The target is a glyoxalase-like domain-containing protein from Streptomyces.

Target sequence: MSATSPAAPAPAAVQPVIVTPDLDRLQAFYSGLVGAEEFTRVPEEGPAFFVGLRIGGSELGIVVDQNLKCSPG

Starting nanobody (VHH), numbered sequentially along the chain: QVQLVESGGGLVQPGGSLRLSCAASGFTFSNSFMNWYRQVPGQGLEWVTSILNPILIYYADSVKGRFTVSRDNPKSTVSLQMNSLKPEDTGVYYCMAILFEGRFQKHWGQGTQVTVSS

Computed backbone of the complex, before any changes:
């Protein structure tokens, strides 16, 4: 049984947010590579432009920037 | 300590306009993803629009061309200009913030009623 002393507050950390032209591809990459698990998305229904991913104890966000697509390839 | 307070709702005729505001406090506003949702009678929450910065702005298809979201980081506010309002826009509009501090956090305001009716 560990002692119940209060842990010091962790320093505030800024979560990374990655901008991508293709959210589905990047999410599949992190899911396949490191087992990233989605814990939130916006919007909740239909195609999302933002997803939050959890990788172990770490979190990152992915957001789509449609301006990175000059023409369909 | 995080607070989001919506204002600007009211009763308006079809074709009219309203401007909603969301005043934020208790976090670093510039490090947040700001969102508007609405609760339509008889339905769940519906995403309306989101803004990260002046370039990364997203709208639901049902409001594109009629609604404009903006944010003012020095004043810690996000605004929603709603034009050409329709009865189907009736609902309680909520401001929601996704904070990028520590772990991701979602915080919701209390909502402001928008009623579009003759």
């Amino acid at each position: 049984m560990s002692a119940t002393s209060p842990a010091a507050p962790a320093p505030a950390a800024v979560q990374p947010v990655i901008v991508t032209p293709d959210l589905d591809r990047l999410q599949a990459f992190y899911s396949g590579l490191v087992g990233a698990e989605e814990f939130t998305r916006v919007p909740e229904e239909g195609p999302a432009f933002f997803v939050g991913l959890r990788i172990g104890g770490s979190e990152l966000g992915i957001v789509v920037d449609q301006n990175l697509k000059c023409s369909p390839g | 300590q995080v607070q989001l307070v919506e204002s600007g709702g009211g009763l308006v005729q079809p074709g009219g306009s309203l401007r909603l505001s969301c005043a934020a406090s208790g976090f670093t506003f510039s490090n947040s993803f700001m969102n508007w949702y609405r609760q339509v009678p008889g339905q769940g929450l519906e995403w309306v629009t989101s803004i990260l910065n002046p370039i990364l702005i997203y709208y639901a298809d049902s409001v594109k061309g009629r609604f404009t979201v903006s944010r003012d980081n020095p004043k810690s506010t996000v605004s929603l200009q709603m034009n050409s309002l329709k009865p189907e826009d009736t609902g309680v509009y909520y401001c929601m913030a996704i904070l990028f501090e520590g772990r991701f956090q979602k915080h919701w305001g209390q909502g402001t009623q928008v009623t579009v009716s003759s």

All structures and binding effects here come from computer modelling, and none has been measured.

The first mutant is Phe33Leu, in CDR1, and predicted binding is improved. The original phenylalanine lies against the target's Phe49 and Phe50, and leucine keeps both partners. This hydrophobic patch evidently does not need an aromatic ring opposite it. A smaller, more flexible side chain may settle against the two rings more comfortably, though the contacts themselves do not explain the gain. Leu33 is carried forward, and each later mutant is built on and compared with the working design, meaning the best one up to that point.

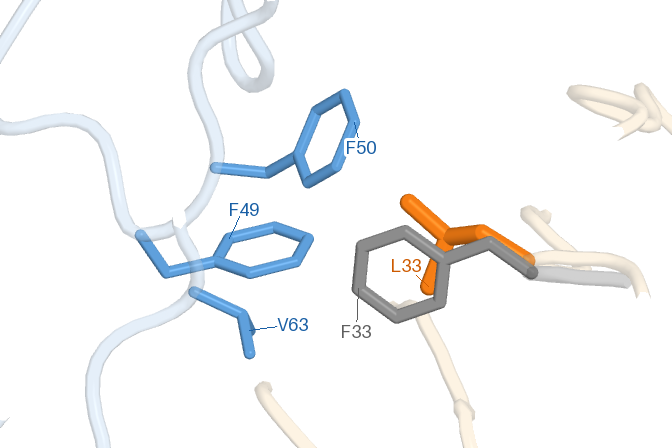
Phe33Leu beside target Phe49, Phe50 and Val63, with the old side chain in gray, the new one in orange and the target's residues in blue. The close-ups each come from a single predicted structure, whose polar contacts are dashed; a bond that most other predictions lack is treated as absent in the text.

With Phe100Tyr, in CDR3, the modelled interaction gets stronger. Phe100 touches the target's Val17 and Phe50, whereas the tyrosine rests against Pro16. The rest of the loop adjusts too: binder Phe104 picks up target Pro16 and Val17 and lets go of Gln15, and binder Gly102 loses its backbone hydrogen bond to Gln15. Aromatic rings often stack well on proline, so the benefit may come from that pairing, from the reseating of Phe104, or from both. Tyr100 joins the working design.

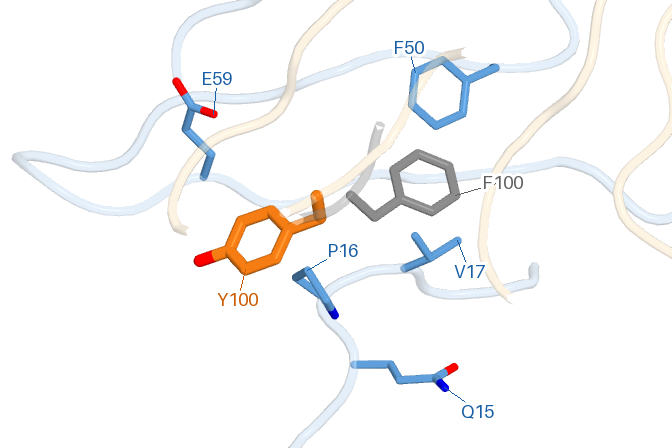
Phe100Tyr with target Gln15, Pro16, Val17, Phe50 and Glu59.

Next comes Leu33Val/Ser50Pro/Phe104Leu, which greatly reduces predicted binding. The mutant cannot be placed on the target with any confidence, so there are no new contacts to read. Beforehand, binder Leu33 and Ser50 both meet the target's Phe49, Leu33 also meets Phe50, and Phe104 covers a broad patch made of Pro16, Val17, Phe39, Glu59, Leu60 and Gly61. Two hydrophobic side chains shrink at once, and proline removes a backbone NH in a strand of the nanobody. Any of these could be costly, and this mutant cannot separate them. All three are dropped.

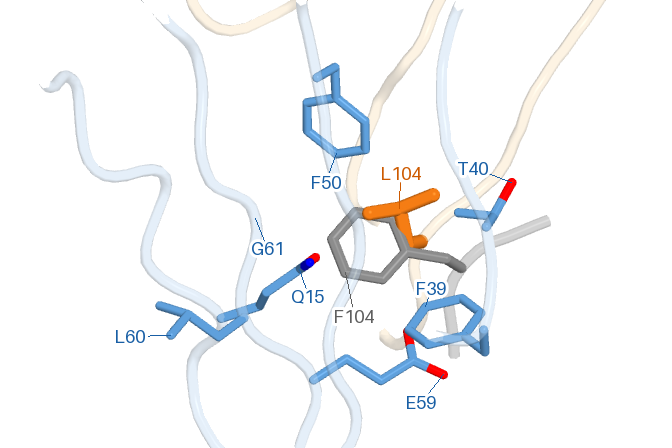
Phe104Leu, one of the three replacements, with target Gln15, Phe39, Thr40, Phe50, Glu59, Leu60 and Gly61.

Arg103Lys, in CDR3, leaves predicted binding essentially unchanged. In the working design the arginine sits near the target's Arg54, a pairing of like charges, while the lysine only grazes target Glu59. The positive charge is retained and neither side chain has a firm favorable contact in this comparison, which probably explains the indifference. Arg103 stays.

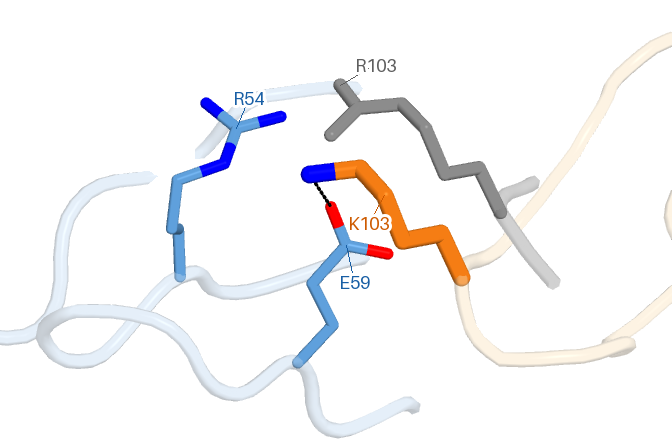
Arg103Lys with target Arg54 and Glu59.

For Ile57Ser, in CDR2, the modelled interaction is about as strong as before. Neither isoleucine nor serine makes lasting contact with the target. Nearby, target Val63 changes partner from binder Tyr58 to Leu52, with no apparent net effect. Trading a hydrophobic side chain for a small polar one seems to matter little at a position off the binding surface. The replacement is not adopted at this point.

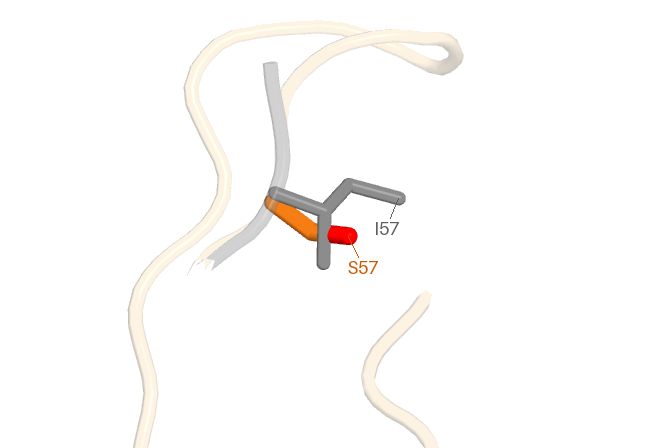
Ile57Ser, with no target residue close enough to be drawn.

Ile98Glu, in CDR3, makes the modelled interaction much weaker. The isoleucine sits against the target's Phe50, but glutamate has only glancing contact with that ring and with Gln15. A new contact between binder Tyr58 and target Val64 does not compensate. The likely problem is twofold: hydrophobic packing is lost, and a carboxylate, which is expensive to strip of water, is placed beside a nonpolar surface without a salt bridge. Ile98 is retained.

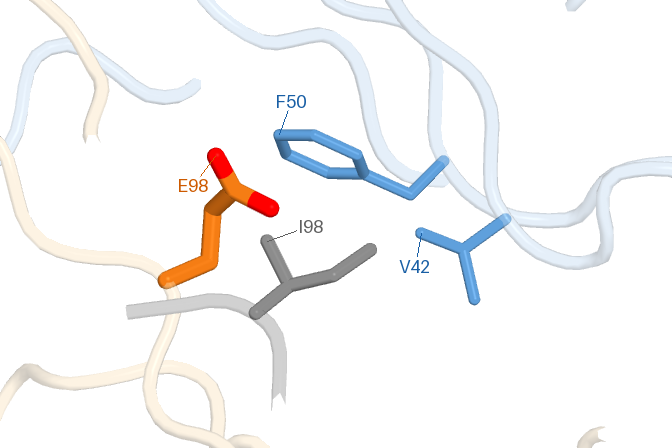
Ile98Glu with target Val42 and Phe50.

Predicted binding holds steady with Ser50Val, in CDR2. Valine touches the target's Phe49 just as serine does. Around it, binder Ile98 gains target Val42, and binder Tyr58 shifts from Val63 to Val64 and forms a hydrogen bond to the backbone of Gln66. These rearrangements bring no net advantage, so extra contacts in a model need not mean a better design. The serine hydroxyl appears dispensable, but nothing favors replacing it, and Ser50 remains.

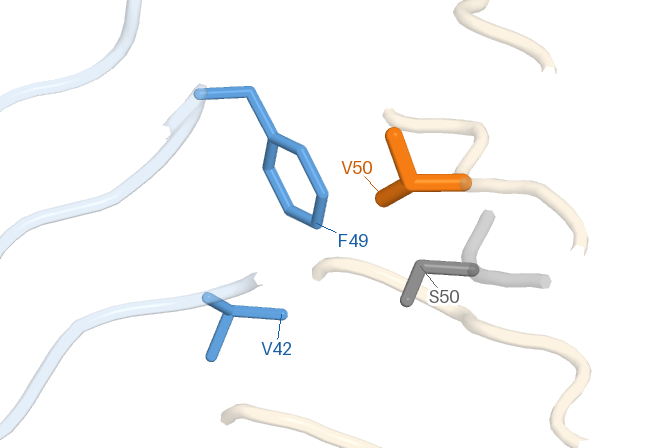
Ser50Val with target Val42 and Phe49.

The CDR3 mutant Tyr100Phe/Arg103Asn/Phe104Tyr has reduced predicted binding. Phe100 keeps the target's Pro16 and adds Val17, and Asn103 leans on Glu59, with the like-charge pairing to Arg54 gone. Tyr104 still covers Phe39, Glu59, Leu60 and Gly61, reaches Phe50 and makes a hydrogen bond to the Gly61 backbone. However, it loses Pro16, Val17 and the backbone hydrogen bond to Glu59. The added hydroxyl may shift the ring in its site, but this mutant also reverses the earlier helpful replacement at position 100, so the loss cannot be assigned to Tyr104. The working design stays as it is.

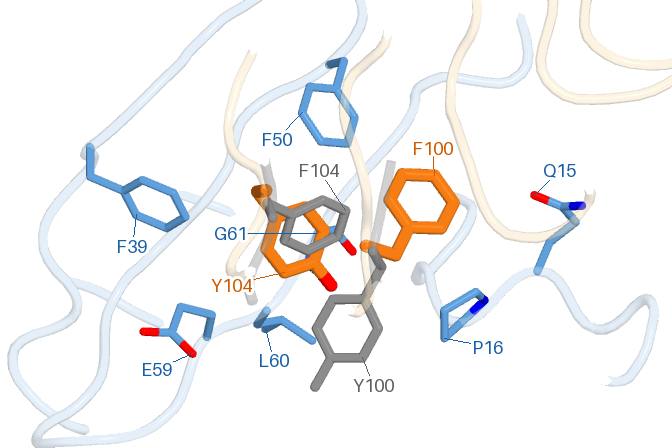
Phe104Tyr and Tyr100Phe with target Gln15, Pro16, Phe39, Phe50, Glu59, Leu60 and Gly61.

Tyr58Gly/Tyr100Asp/Gln105Thr weakens the modelled interaction. Binder Tyr58, in CDR2, lies against the target's Phe49 and Val63 and hydrogen bonds to the Val64 backbone, while glycine retains only a faint touch on Phe49. Asp100 leaves Pro16 for Val14 and Gln15, bonding to the latter's backbone, and binder Phe104 loses Pro16 as well. Position 105 has no stable contact with either side chain. Binder Gly102 gains backbone hydrogen bonds to target Ala13 and Gln15, and binder Leu56 finds Val63. These gains plausibly fail to make up for removing two aromatic rings, although the share of each replacement is unknown. None is kept.

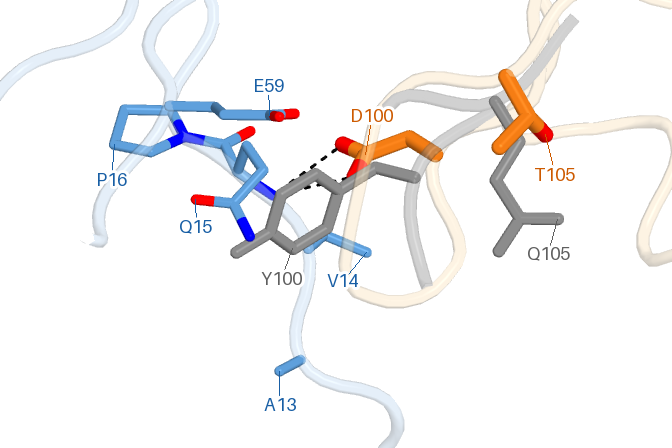
Tyr100Asp and Gln105Thr with target Ala13, Val14, Gln15, Pro16 and Glu59.

Asn31Ser/Leu52Tyr/Ile57Ser strengthens the modelled interaction. In CDR1, Ser31 settles against the target's Gln15, which asparagine only brushed. In CDR2, Leu52 hardly reached target Val63, but the longer tyrosine contacts both Val63 and Val17. Binder Tyr58 gives up Val63, binder Phe104 adds target Phe50, and Ser57 stays clear of the target. An aromatic ring spanning two valines is an attractive explanation, and Ile57Ser was neutral by itself. Still, neither Tyr52 nor Ser31 is tested alone against the residue it replaces, so the credit belongs to the combination. All three enter the working design.

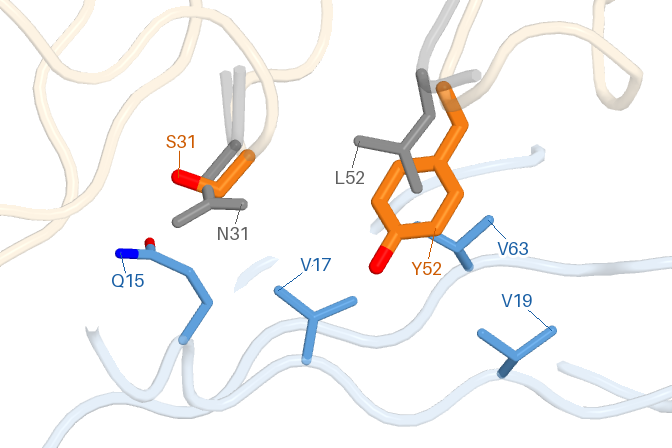
Leu52Tyr and Asn31Ser with target Gln15, Val17, Val19 and Val63.

Ser31Thr makes no appreciable difference to predicted binding. Threonine meets the target's Gln15 as serine does, keeping the hydroxyl and adding a methyl group that finds no new partner. Either small polar residue seems to suit this spot, and Ser31 is kept.

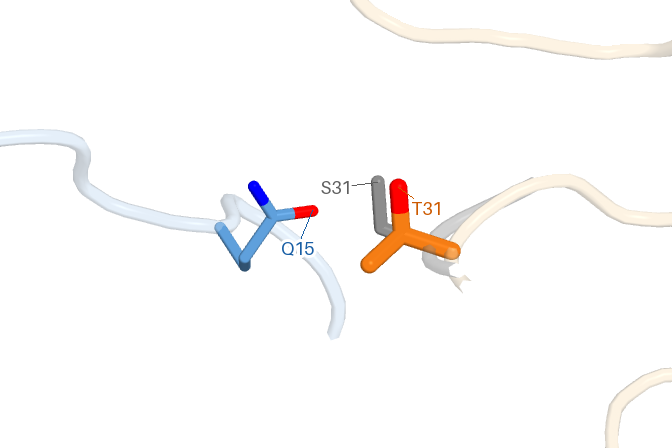
Ser31Thr with target Gln15.

With Ser31Ile/Asn53Ser/Leu56Ile, predicted binding is reduced. Ile31 still touches the target's Gln15, Ile56 still touches Asp65, and position 53 in CDR2 stays out of steady contact. Binder Tyr58 even gains packing and a hydrogen bond with target Gln66. The contacts therefore do not account for the decline. Isoleucine at 31 may be a poor match for a polar neighbor, or branching close to the backbone at 56 may disturb CDR2, but both ideas are conjecture. The mutant is set aside.

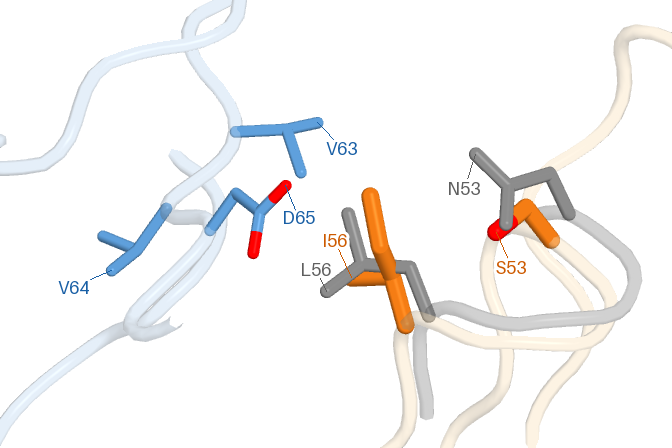
Leu56Ile and Asn53Ser with target Val63, Val64 and Asp65.

The modelled interaction becomes far weaker with Leu33Thr. Leucine spans the target's Phe49 and Phe50, whereas the shorter, polar threonine reaches only Phe49. Binder Tyr100 also moves off Pro16 and onto Val17 and Phe50, forming a backbone hydrogen bond with Gln15, without rescuing the result. Position 33 appears to need a nonpolar side chain long enough to meet both rings. That fits phenylalanine being workable and leucine better, and is consistent with the poor showing of the mutant containing valine. Leu33 stays.

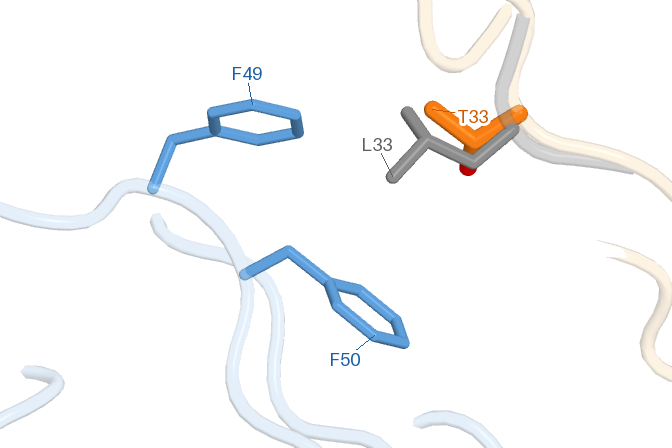
Leu33Thr with target Phe49 and Phe50.

Ser31Ile/Leu56Ile/Glu101Arg lowers predicted binding. Here Ile31 contacts the target's Ala13 and Gln15 and has a backbone hydrogen bond to Gln15, while Ile56 keeps Asp65. The charge reversal at position 101 in CDR3 involves no steady target contact before or after. Again, the contacts offer no clear cause. Both mutants carrying Ser31Ile and Leu56Ile do worse, which casts suspicion on that pair without showing which member matters or clearing the accompanying replacements. The working design is unaltered.

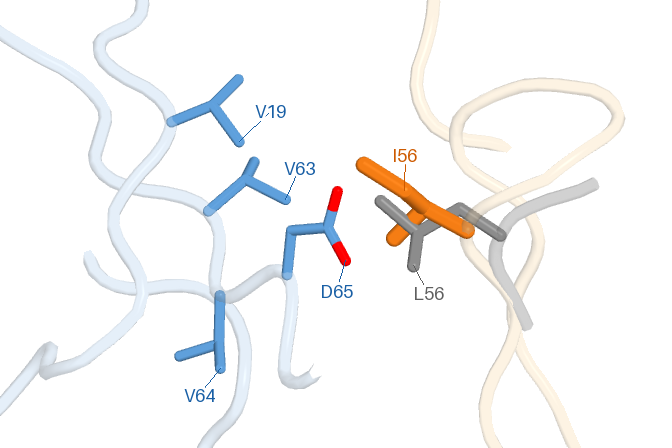
Leu56Ile with target Val19, Val63, Val64 and Asp65.

Phe104Leu on its own causes a large drop in predicted binding. The phenylalanine fits among the target's Pro16, Val17, Phe39, Phe50, Glu59, Leu60 and Gly61. Leucine preserves the backbone hydrogen bond to Glu59, but its packing shrinks to Phe39 alone, and binder Tyr58 regaining Val63 is little compensation. Being hydrophobic is apparently not enough here: a broad, flat ring seems necessary to cover this part of the target's strands. This replacement could also explain much of the loss in the earlier triple mutant that contained it. Phe104 is retained.

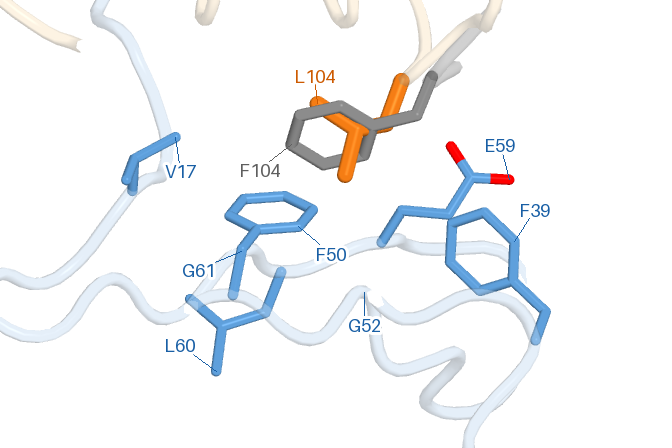
Phe104Leu with target Val17, Phe39, Phe50, Gly52, Glu59, Leu60 and Gly61.

Under Ser50Ala, the modelled interaction stays much the same. Alanine keeps the contact with the target's Phe49 despite lacking the hydroxyl. Together with the valine result, this suggests that binder position 50 accepts several small side chains, polar or not. Proline, with its backbone constraints, was never tried alone. Ser50 is left in place.

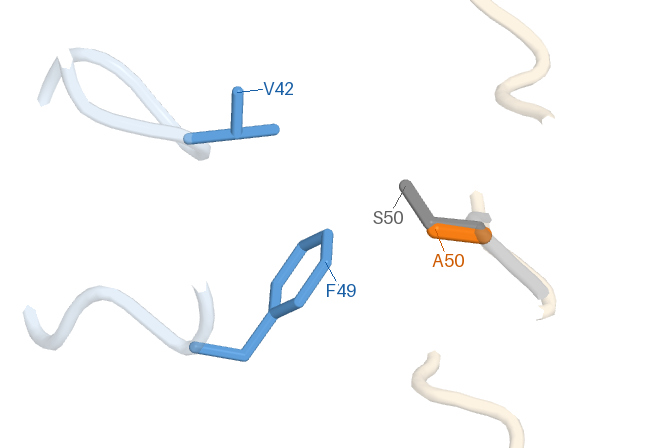
Ser50Ala with target Val42 and Phe49.

Asn35Gln, in CDR1, sharply reduces predicted binding. Asparagine only skims the target's Val42 and Phe49, and glutamine, one methylene longer, makes fuller contact with Val42. Meanwhile, binder Tyr37 loses both its hydrogen bond and its packing with target Glu44, and binder Phe104 loses target Phe50. The extra length probably crowds the interface and displaces more valuable interactions. A residue with little direct contact can thus still be tightly constrained in size. Asn35 stays.

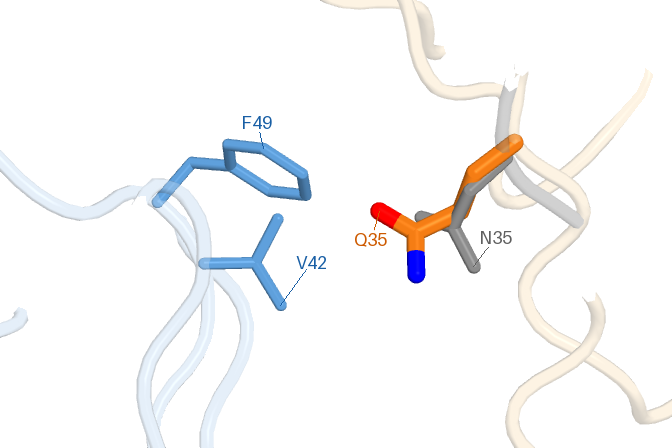
Asn35Gln with target Val42 and Phe49.

The best design overall carries Asn31Ser/Phe33Leu/Leu52Tyr/Ile57Ser/Phe100Tyr. Its predicted binding is greatly improved over the starting nanobody, and its interface is modelled with confidence.

Final sequence: QVQLVESGGGLVQPGGSLRLSCAASGFTFSSSLMNWYRQVPGQGLEWVTSIYNPILSYYADSVKGRFTVSRDNPKSTVSLQMNSLKPEDTGVYYCMAILYEGRFQKHWGQGTQVTVSS

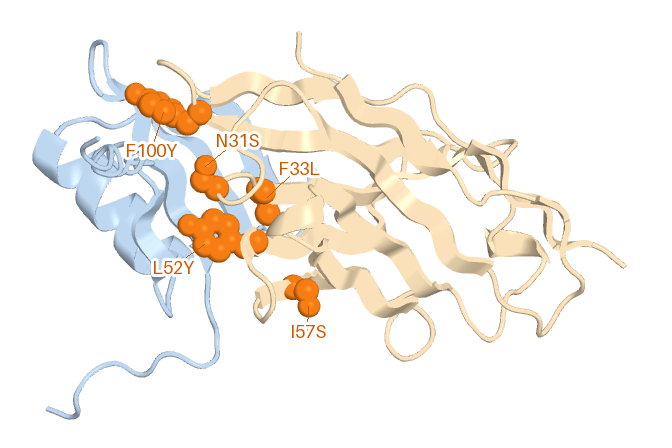
The whole final complex, with the target in pale blue, the binder in pale orange and the side chains that differ from the start as orange spheres.

For this target, the predictions favor well-fitted hydrophobic side chains over its strands, with polar contacts alongside. Binder Phe104 is the broadest anchor, covering target Pro16, Val17, Phe39, Phe50 and Glu59 through Gly61. The target's Phe49 and Phe50 are best met by Leu33, with Ile98 against Phe50, and Trp47 and Tyr58 against Phe49. Tyrosine is preferred at binder position 100, beside target Pro16, and Tyr52 across target Val17 and Val63 is favored as part of a combination. The final model also has binder Tyr37 and Lys106 engaging target Glu44, with Lys106 bonding to Thr40, although neither binder residue was varied.

There is some freedom elsewhere on the binder: serine or threonine at 31, serine, alanine or valine at 50, isoleucine or serine at 57, and arginine or lysine at 103. The predictions argue most strongly against leucine in place of the ring at 104, a short polar residue at 33, a negative charge at 98, and lengthening Asn35 to glutamine. With less certainty, they also discourage removing the aromatic rings at 58 and 100 together, or pairing isoleucines at 31 and 56.